Engineer: The target is UPF0102 protein AWB82_01495 from Caballeronia: MSKTLGDVFETHALAFLQRQRMRLVARNVTCRGGEIDLVMLDEHGALVFVEVRARKSRHYANAAASVDAKKRARLVLAAQSFLATWRGALPACRFDVVAFDAGRIHWLPDAFRADEA

The starting minibinder is: SLLEEIEALLREARKYVEHDGILFRVYEDMLRVYEEFRRDGASREEIEMLYDAIRYFYEYAFAAR

The two are predicted to dock like this:
Amino acid sequence: MSKTLGDVFETHALAFLQRQRMRLVARNVTCRGGEIDLVMLDEHGALVFVEVRARKSRHYANAAASVDAKKRARLVLAAQSFLATWRGALPACRFDVVAFDAGRIHWLPDAFRADEA
Amino acid sequence: SLLEEIEALLREARKYVEHDGILFRVYEDMLRVYEEFRRDGASREEIEMLYDAIRYFYEYAFAAR
Repeated sequence: MSKTLGDVFETHALAFLQRQRMRLVARNVTCRGGEIDLVMLDEHGALVFVEVRARKSRHYANAAASVDAKKRARLVLAAQSFLATWRGALPACRFDVVAFDAGRIHWLPDAFRADEA
Repeated sequence: SLLEEIEALLREARKYVEHDGILFRVYEDMLRVYEEFRRDGASREEIEMLYDAIRYFYEYAFAAR
């Protein structure tokens, strides 16, 4: 998938999450060995690290279920790096997946735990 | 063609994004991809994904209360 096409789905995910009353904190956060598509703050003050997934095919698949252990580890590394610069008390944190599959958005809150990486 | 349908959908969508920052951003991203596909070519799968994204935008934009 082209980088530009991926940006479309990331911006769609941002719009969707803002409708769930979340606010954007950061986008495309990178560190050594990791990357996070979106960092959001939910209405309760929790930091939400978001992986956005889209498929190239119209064939049915649950893209949300396919976040493998290496990808989870990379997300955790980037989240830890981001939190190292966080000012003030550390908020509650979670990892969410937003998957675009067959023209539908699948939002999986708390899709995995950091200790599962 | 599917690209011609995409062009028509994007042209119509422009009318609905005047004062919404996030919806305007989504529209700009889709237009940029369309222009890239028209200029450089794209696989059928990529064109279908863009089509899905535009259809999703329409459902989102027209869900106004």

Analyst: Every structure and binding outcome here is computed rather than measured.

Engineer: What is the expected effect of the binder mutations E36F/Y51R?

Analyst: Much weaker predicted binding, so the start remains the current lead. Binder E36, on helix 2, hydrogen-bonds to target T4, whereas phenylalanine makes no steady contact. Position 51 makes none either way, so losing T4 is the likelier cause, though neither mutation is isolated.

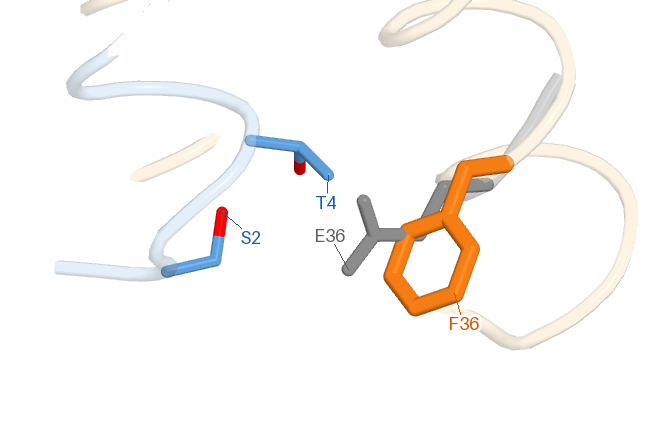
E36F near target S2 and T4, with the old side chain gray, the new one orange and target residues blue. The close-ups each come from a single predicted structure, whose polar contacts are dashed; the description keeps to bonds found in a majority of the models.

Engineer: Does binding survive Y60E intact?

Analyst: Yes, it is predicted to improve, making this the current lead. On helix 3, tyrosine lies against target A15 and R19, while glutamate instead hydrogen-bonds to target H12. A smaller polar residue may suit this spot better.

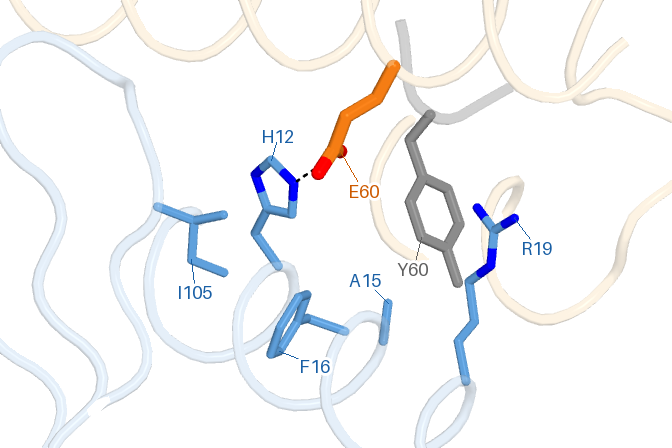
Y60E beside target H12, A15 and R19.

Engineer: I only have budget for improvements. Does R25V/E48M/D52S qualify?

Analyst: It doesn't; predicted binding drops. Valine 25 settles against target T11, but binder position 48 loses its salt bridge to target K56, and 52 leaves target A102. Removing those helix 3 acids may cost more than the valine adds.

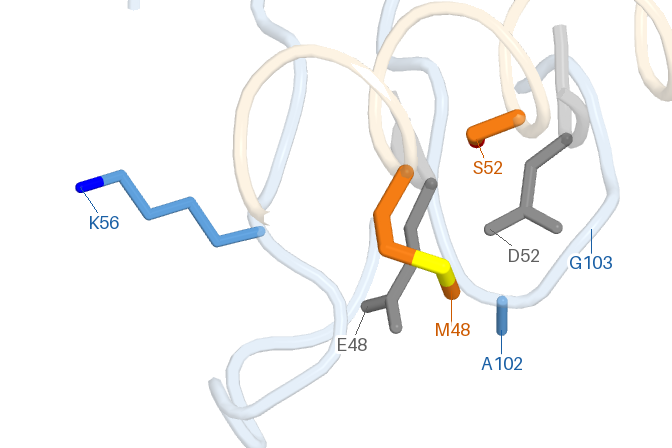
D52S and E48M near target K56, A102 and G103.

Engineer: Would V33E/E46L be a stronger or weaker candidate?

Analyst: Far weaker, it seems, with no reliable bound arrangement predicted. Binder V33 touches target T4 and V8, while binder E46 hydrogen-bonds to target S2. Putting charge beside a nonpolar surface could hurt, as could removing that bonding group.

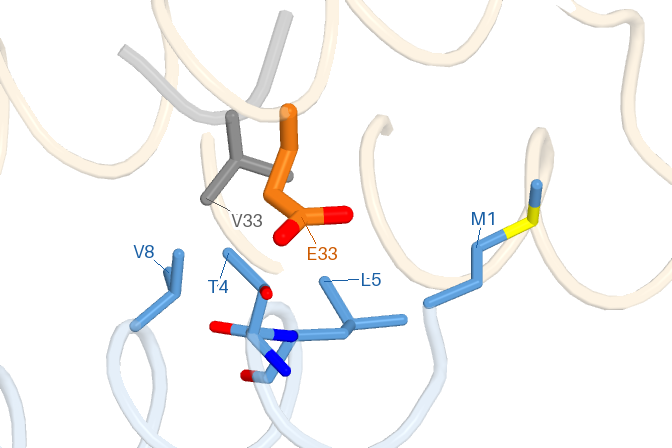
V33E beside target T4, L5 and V8.

Engineer: Is binding diminished in D29A/E45D/F62K?

Analyst: No, it is predicted to be enhanced, and all three enter the current lead. On helix 2, alanine 29 trades a hydrogen bond to target T11 for nonpolar contact with target V8. Binder 45 stays against target K56, 62 makes no steady contact, and E60 gains a salt bridge to target R19. The credit can't be apportioned.

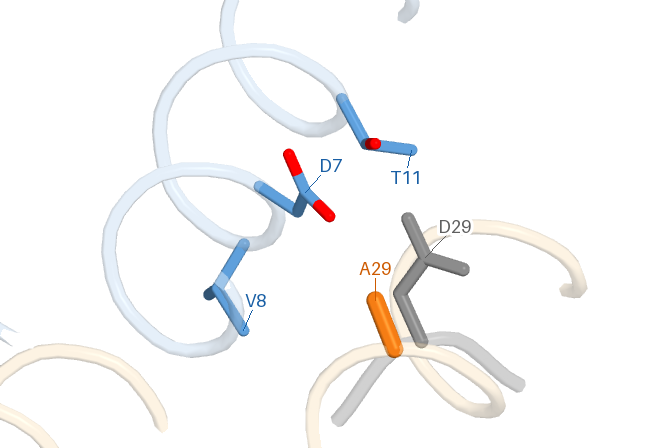
D29A near target D7, V8 and T11.

Engineer: Say we introduce M49R. Gain, loss or no real change?

Analyst: A predicted loss. This helix 3 methionine nestles among target M1, L5, F9, A54, R55 and K56; arginine keeps only L5 and K56. Its positive charge probably suits this greasy pocket with basic neighbours poorly.

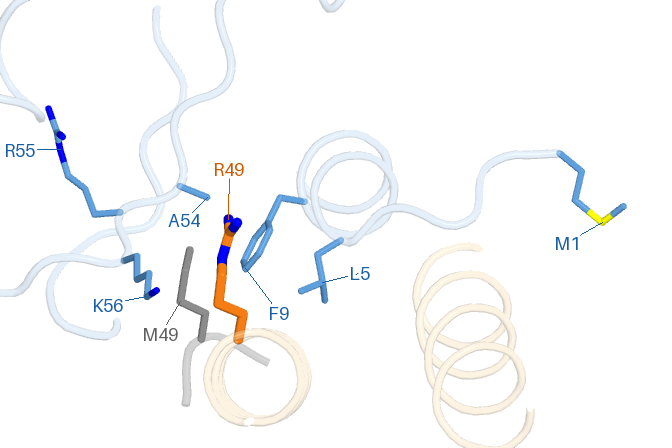
M49R among target M1, L5, F9, A54, R55 and K56.

Engineer: What should I expect from R25A/E60Q?

Analyst: Essentially unchanged predicted binding, so neither is kept. Position 25 only grazes target T11 either way. Glutamine 60 loses the bonds to target H12 and R19, suggesting that Y60E helps more by removing tyrosine, unless other changes compensate here.

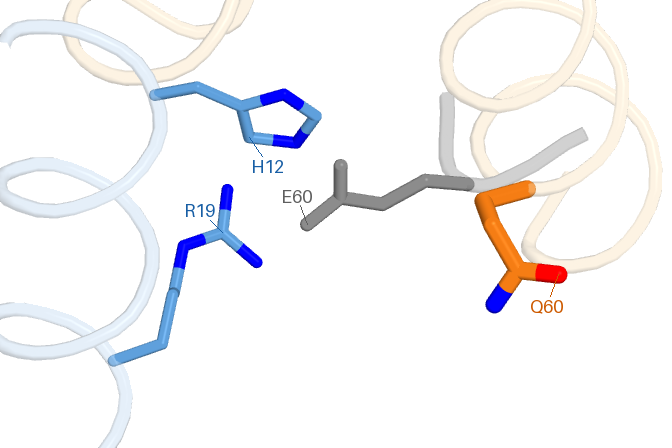
E60Q beside target H12 and R19.

Engineer: Does binding hold up with A29I/M49E?

Analyst: No, it is predicted to weaken greatly, leaving no dependable model of the complex. Glutamate would put charge into methionine's pocket by target L5 and F9, and isoleucine might crowd target V8. Either could contribute.

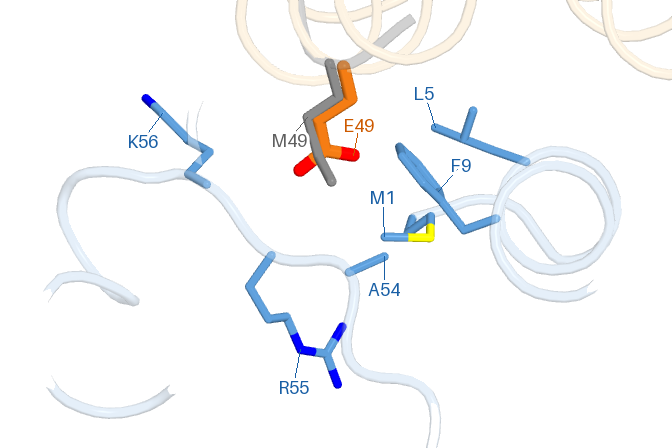
M49E among target L5, F9, A54 and K56.

Engineer: Does A13I/V33A qualify as an improvement?

Analyst: It does; predicted binding rises, and this becomes the current lead. Position 13, on helix 1, has no steady target contact. Alanine 33 keeps target T4 but releases L5 and V8, which binder F37 and L50 respectively pick up. The smaller residue may let its neighbours settle closer, though A13I could also matter.

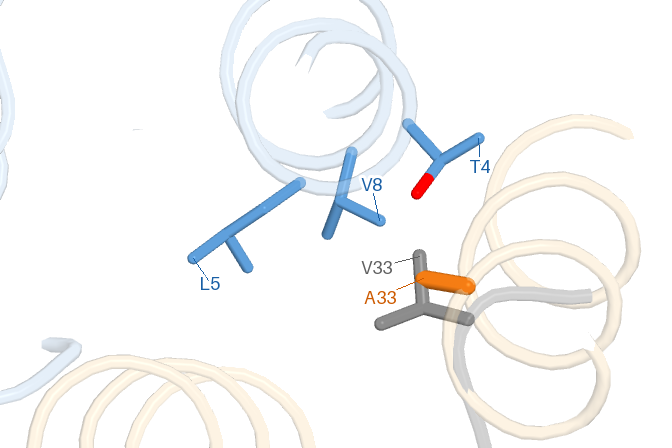
V33A beside target T4, L5 and V8.

Engineer: Is V26M stronger or weaker?

Analyst: Weaker, by prediction. Both side chains reach from helix 2 to target T11 and H12, but binder A29, L50 and F57 lose their respective contacts with target T11, V8 and H12. The longer methionine may prop the surfaces apart.

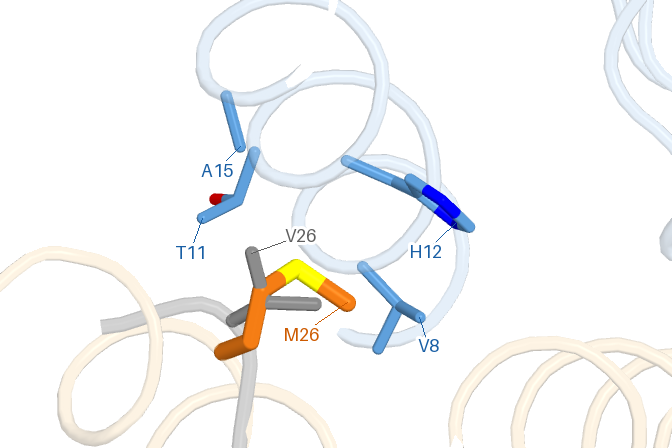
V26M near target V8, T11, H12 and A15.

Engineer: Does I22Q diminish binding?

Analyst: No, modelled binding is about the same, and the current lead stays. This helix 2 position shifts from target A15 to Q18, so it apparently accommodates a polar residue.

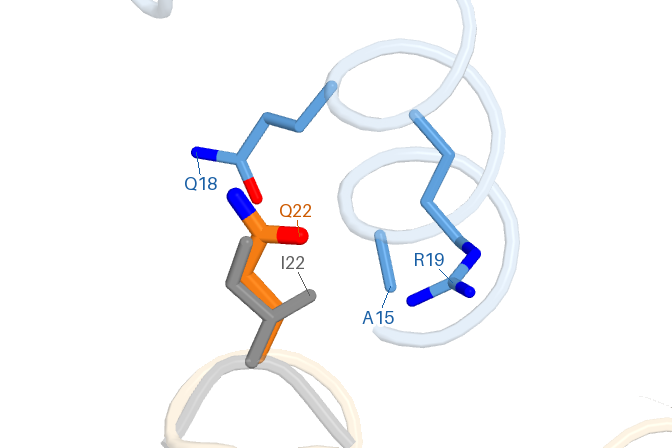
I22Q near target A15, Q18 and R19.

Engineer: Suppose we make E4R/E46D. Gain, loss or neither?

Analyst: No real change is predicted, so neither carries forward. Binder position 4 has no steady contact either way. Aspartate 46, though shorter, preserves the hydrogen bond to the target's S2 backbone and contact with its L5, adding M1.

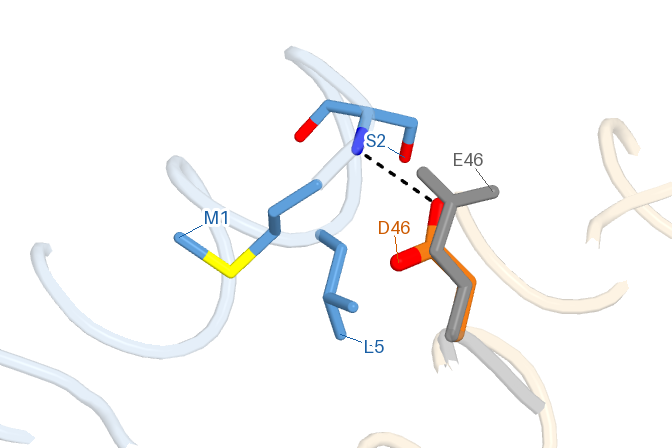
E46D beside target M1, S2 and L5.

Engineer: What is the expected effect of A29L/A33R/Y56D?

Analyst: It is expected to diminish binding. Leucine 29 reaches target D7, and arginine 33 forms a salt bridge with it. However, binder E36 and E46 lose their hydrogen bonds to target T4 and S2, and aspartate 56 loses tyrosine's contact with target R104. Added bulk on helix 2 may displace more useful interactions.

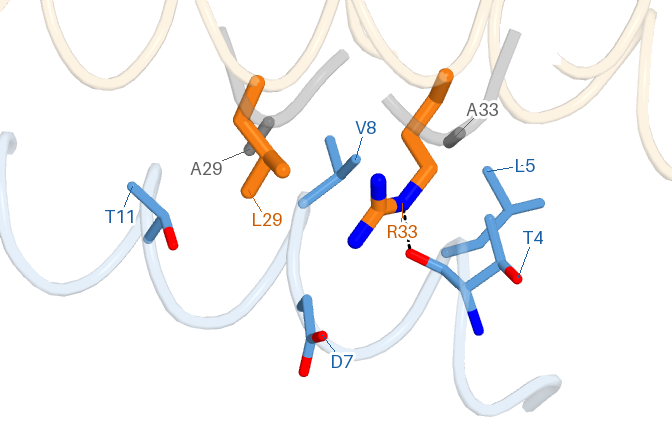
A33R and A29L near target T4, D7, V8 and T11.

Engineer: Does binding survive L23M/F37L/L50V intact?

Analyst: No, it is predicted to weaken. Leucine 37 loses target L5, while valine 50 merely brushes it and leaves target V8. Position 23 remains marginal. The smaller side chains at 37 and 50 probably cover this hydrophobic patch less well.

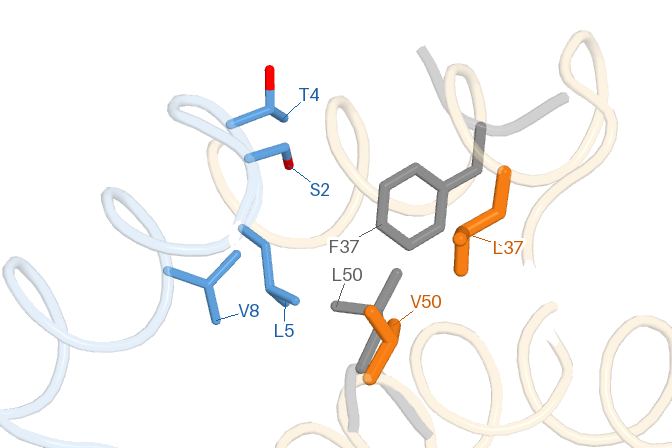
L50V and F37L beside target L5 and V8.

Engineer: Does Y56N earn a place in my budget?

Analyst: It doesn't; predicted binding is flat. Asparagine retains this helix 3 position's contacts with target G103 and R104 and hydrogen-bonds to the target's A102 backbone. The aromatic ring appears dispensable.

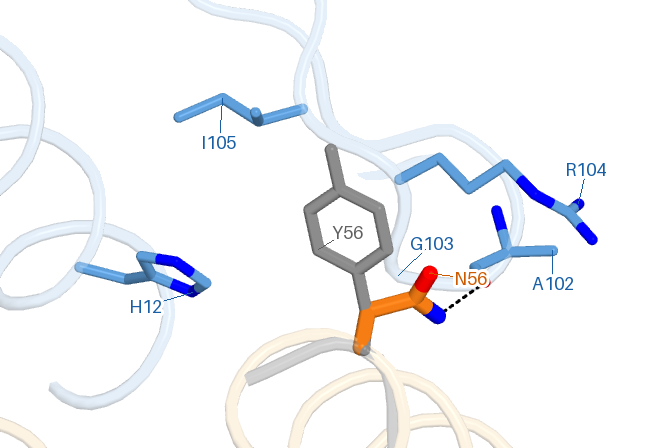
Y56N near target A102, G103 and R104.

Engineer: Would A53Y/Y56L be a stronger or weaker candidate?

Analyst: Weaker, the prediction suggests. Alanine 53 touches only target F9, and tyrosine adds target V8, H12 and F100. Yet binder M30, A33 and E46 each lose a contact, and leucine 56 leaves target R104. The large ring may act as a wedge, although Y56L could share the blame.

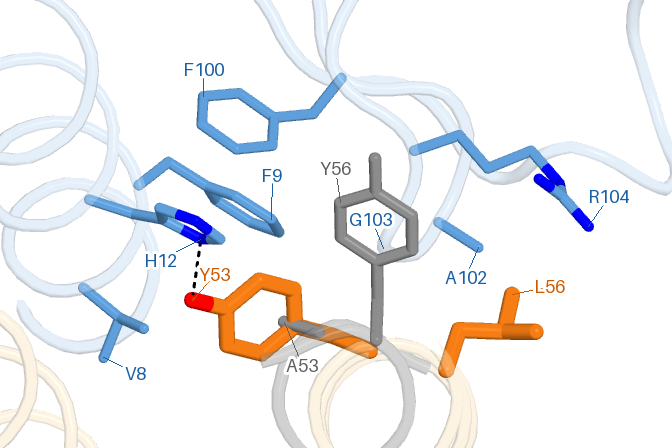
A53Y and Y56L near target F9, H12, F100 and R104.

Engineer: Is binding diminished in A33L/E36S/E46Y?

Analyst: Yes, a large drop is predicted. Leucine 33 reaches target L5 and V8, seemingly at the expense of binder F37 and L50. Serine 36 and tyrosine 46 also lose the glutamates' hydrogen bonds to target T4 and S2. Crowding and lost polar anchoring may combine.

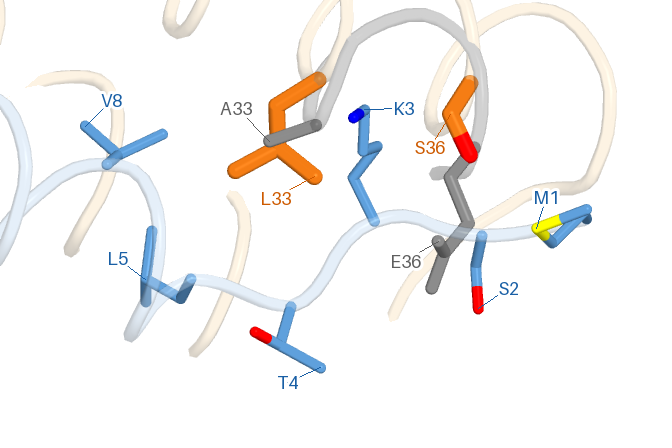
A33L and E36S near target T4, L5 and V8.

Engineer: Say we introduce I22E/D45E/E46D. Gain, loss or no real change?

Analyst: No real change in predicted binding, so the current lead stands. Glutamate 22 moves from target A15 to Q18, and aspartate 46 keeps its bond to target S2. Glutamate 45 loses the salt bridge to target K56, without an evident net cost.

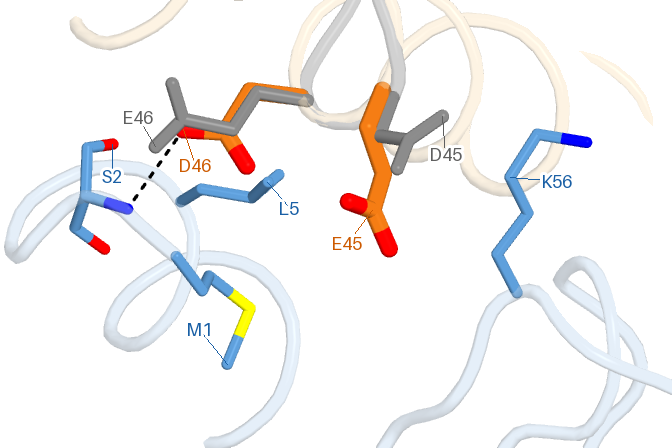
E46D and D45E near target S2, L5 and K56.

Engineer: Which design is best overall?

Analyst: The one carrying A13I/D29A/V33A/E45D/Y60E/F62K. It has a confidently modelled interface and is predicted to bind far better than the start: SLLEEIEALLREIRKYVEHDGILFRVYEAMLRAYEEFRRDGASRDEIEMLYDAIRYFYEEAKAAR

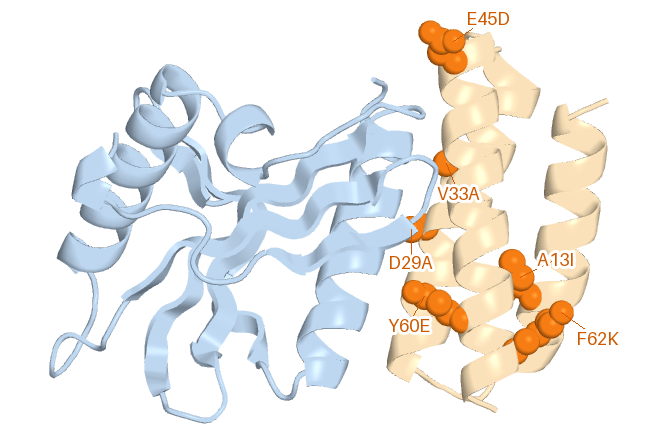
The final complex, with the target pale blue, the binder pale orange and side chains that differ from the start as orange spheres.

Engineer: What does this target want from a binder?

Analyst: The predictions favor a close nonpolar fit of binder helices 2 and 3 against target L5, V8 and F9. On the binder, that means methionine at 49, large hydrophobic residues at 37 and 50, compact valine at 26, and alanines at 29, 33 and 53.

Around that core they favor acids: binder E36 facing target T4, glutamate or aspartate at 46 facing the target's S2 backbone, and E48 and D52 facing target K56 and A102. Binder position 60 prefers glutamate to tyrosine, with glutamine apparently tolerated. Position 22 accepts polar residues, and 56 accepts asparagine.

They disfavor charge at 49, extra bulk at 26, 29, 33 or 53, shrinking 37 and 50, and removing the acids at 36, 46, 48 and 52. Only the warnings at 26 and 49 rest on single mutations; the others are inferred from combinations. A larger side chain can add contacts of its own while its neighbours lose theirs and predicted binding falls.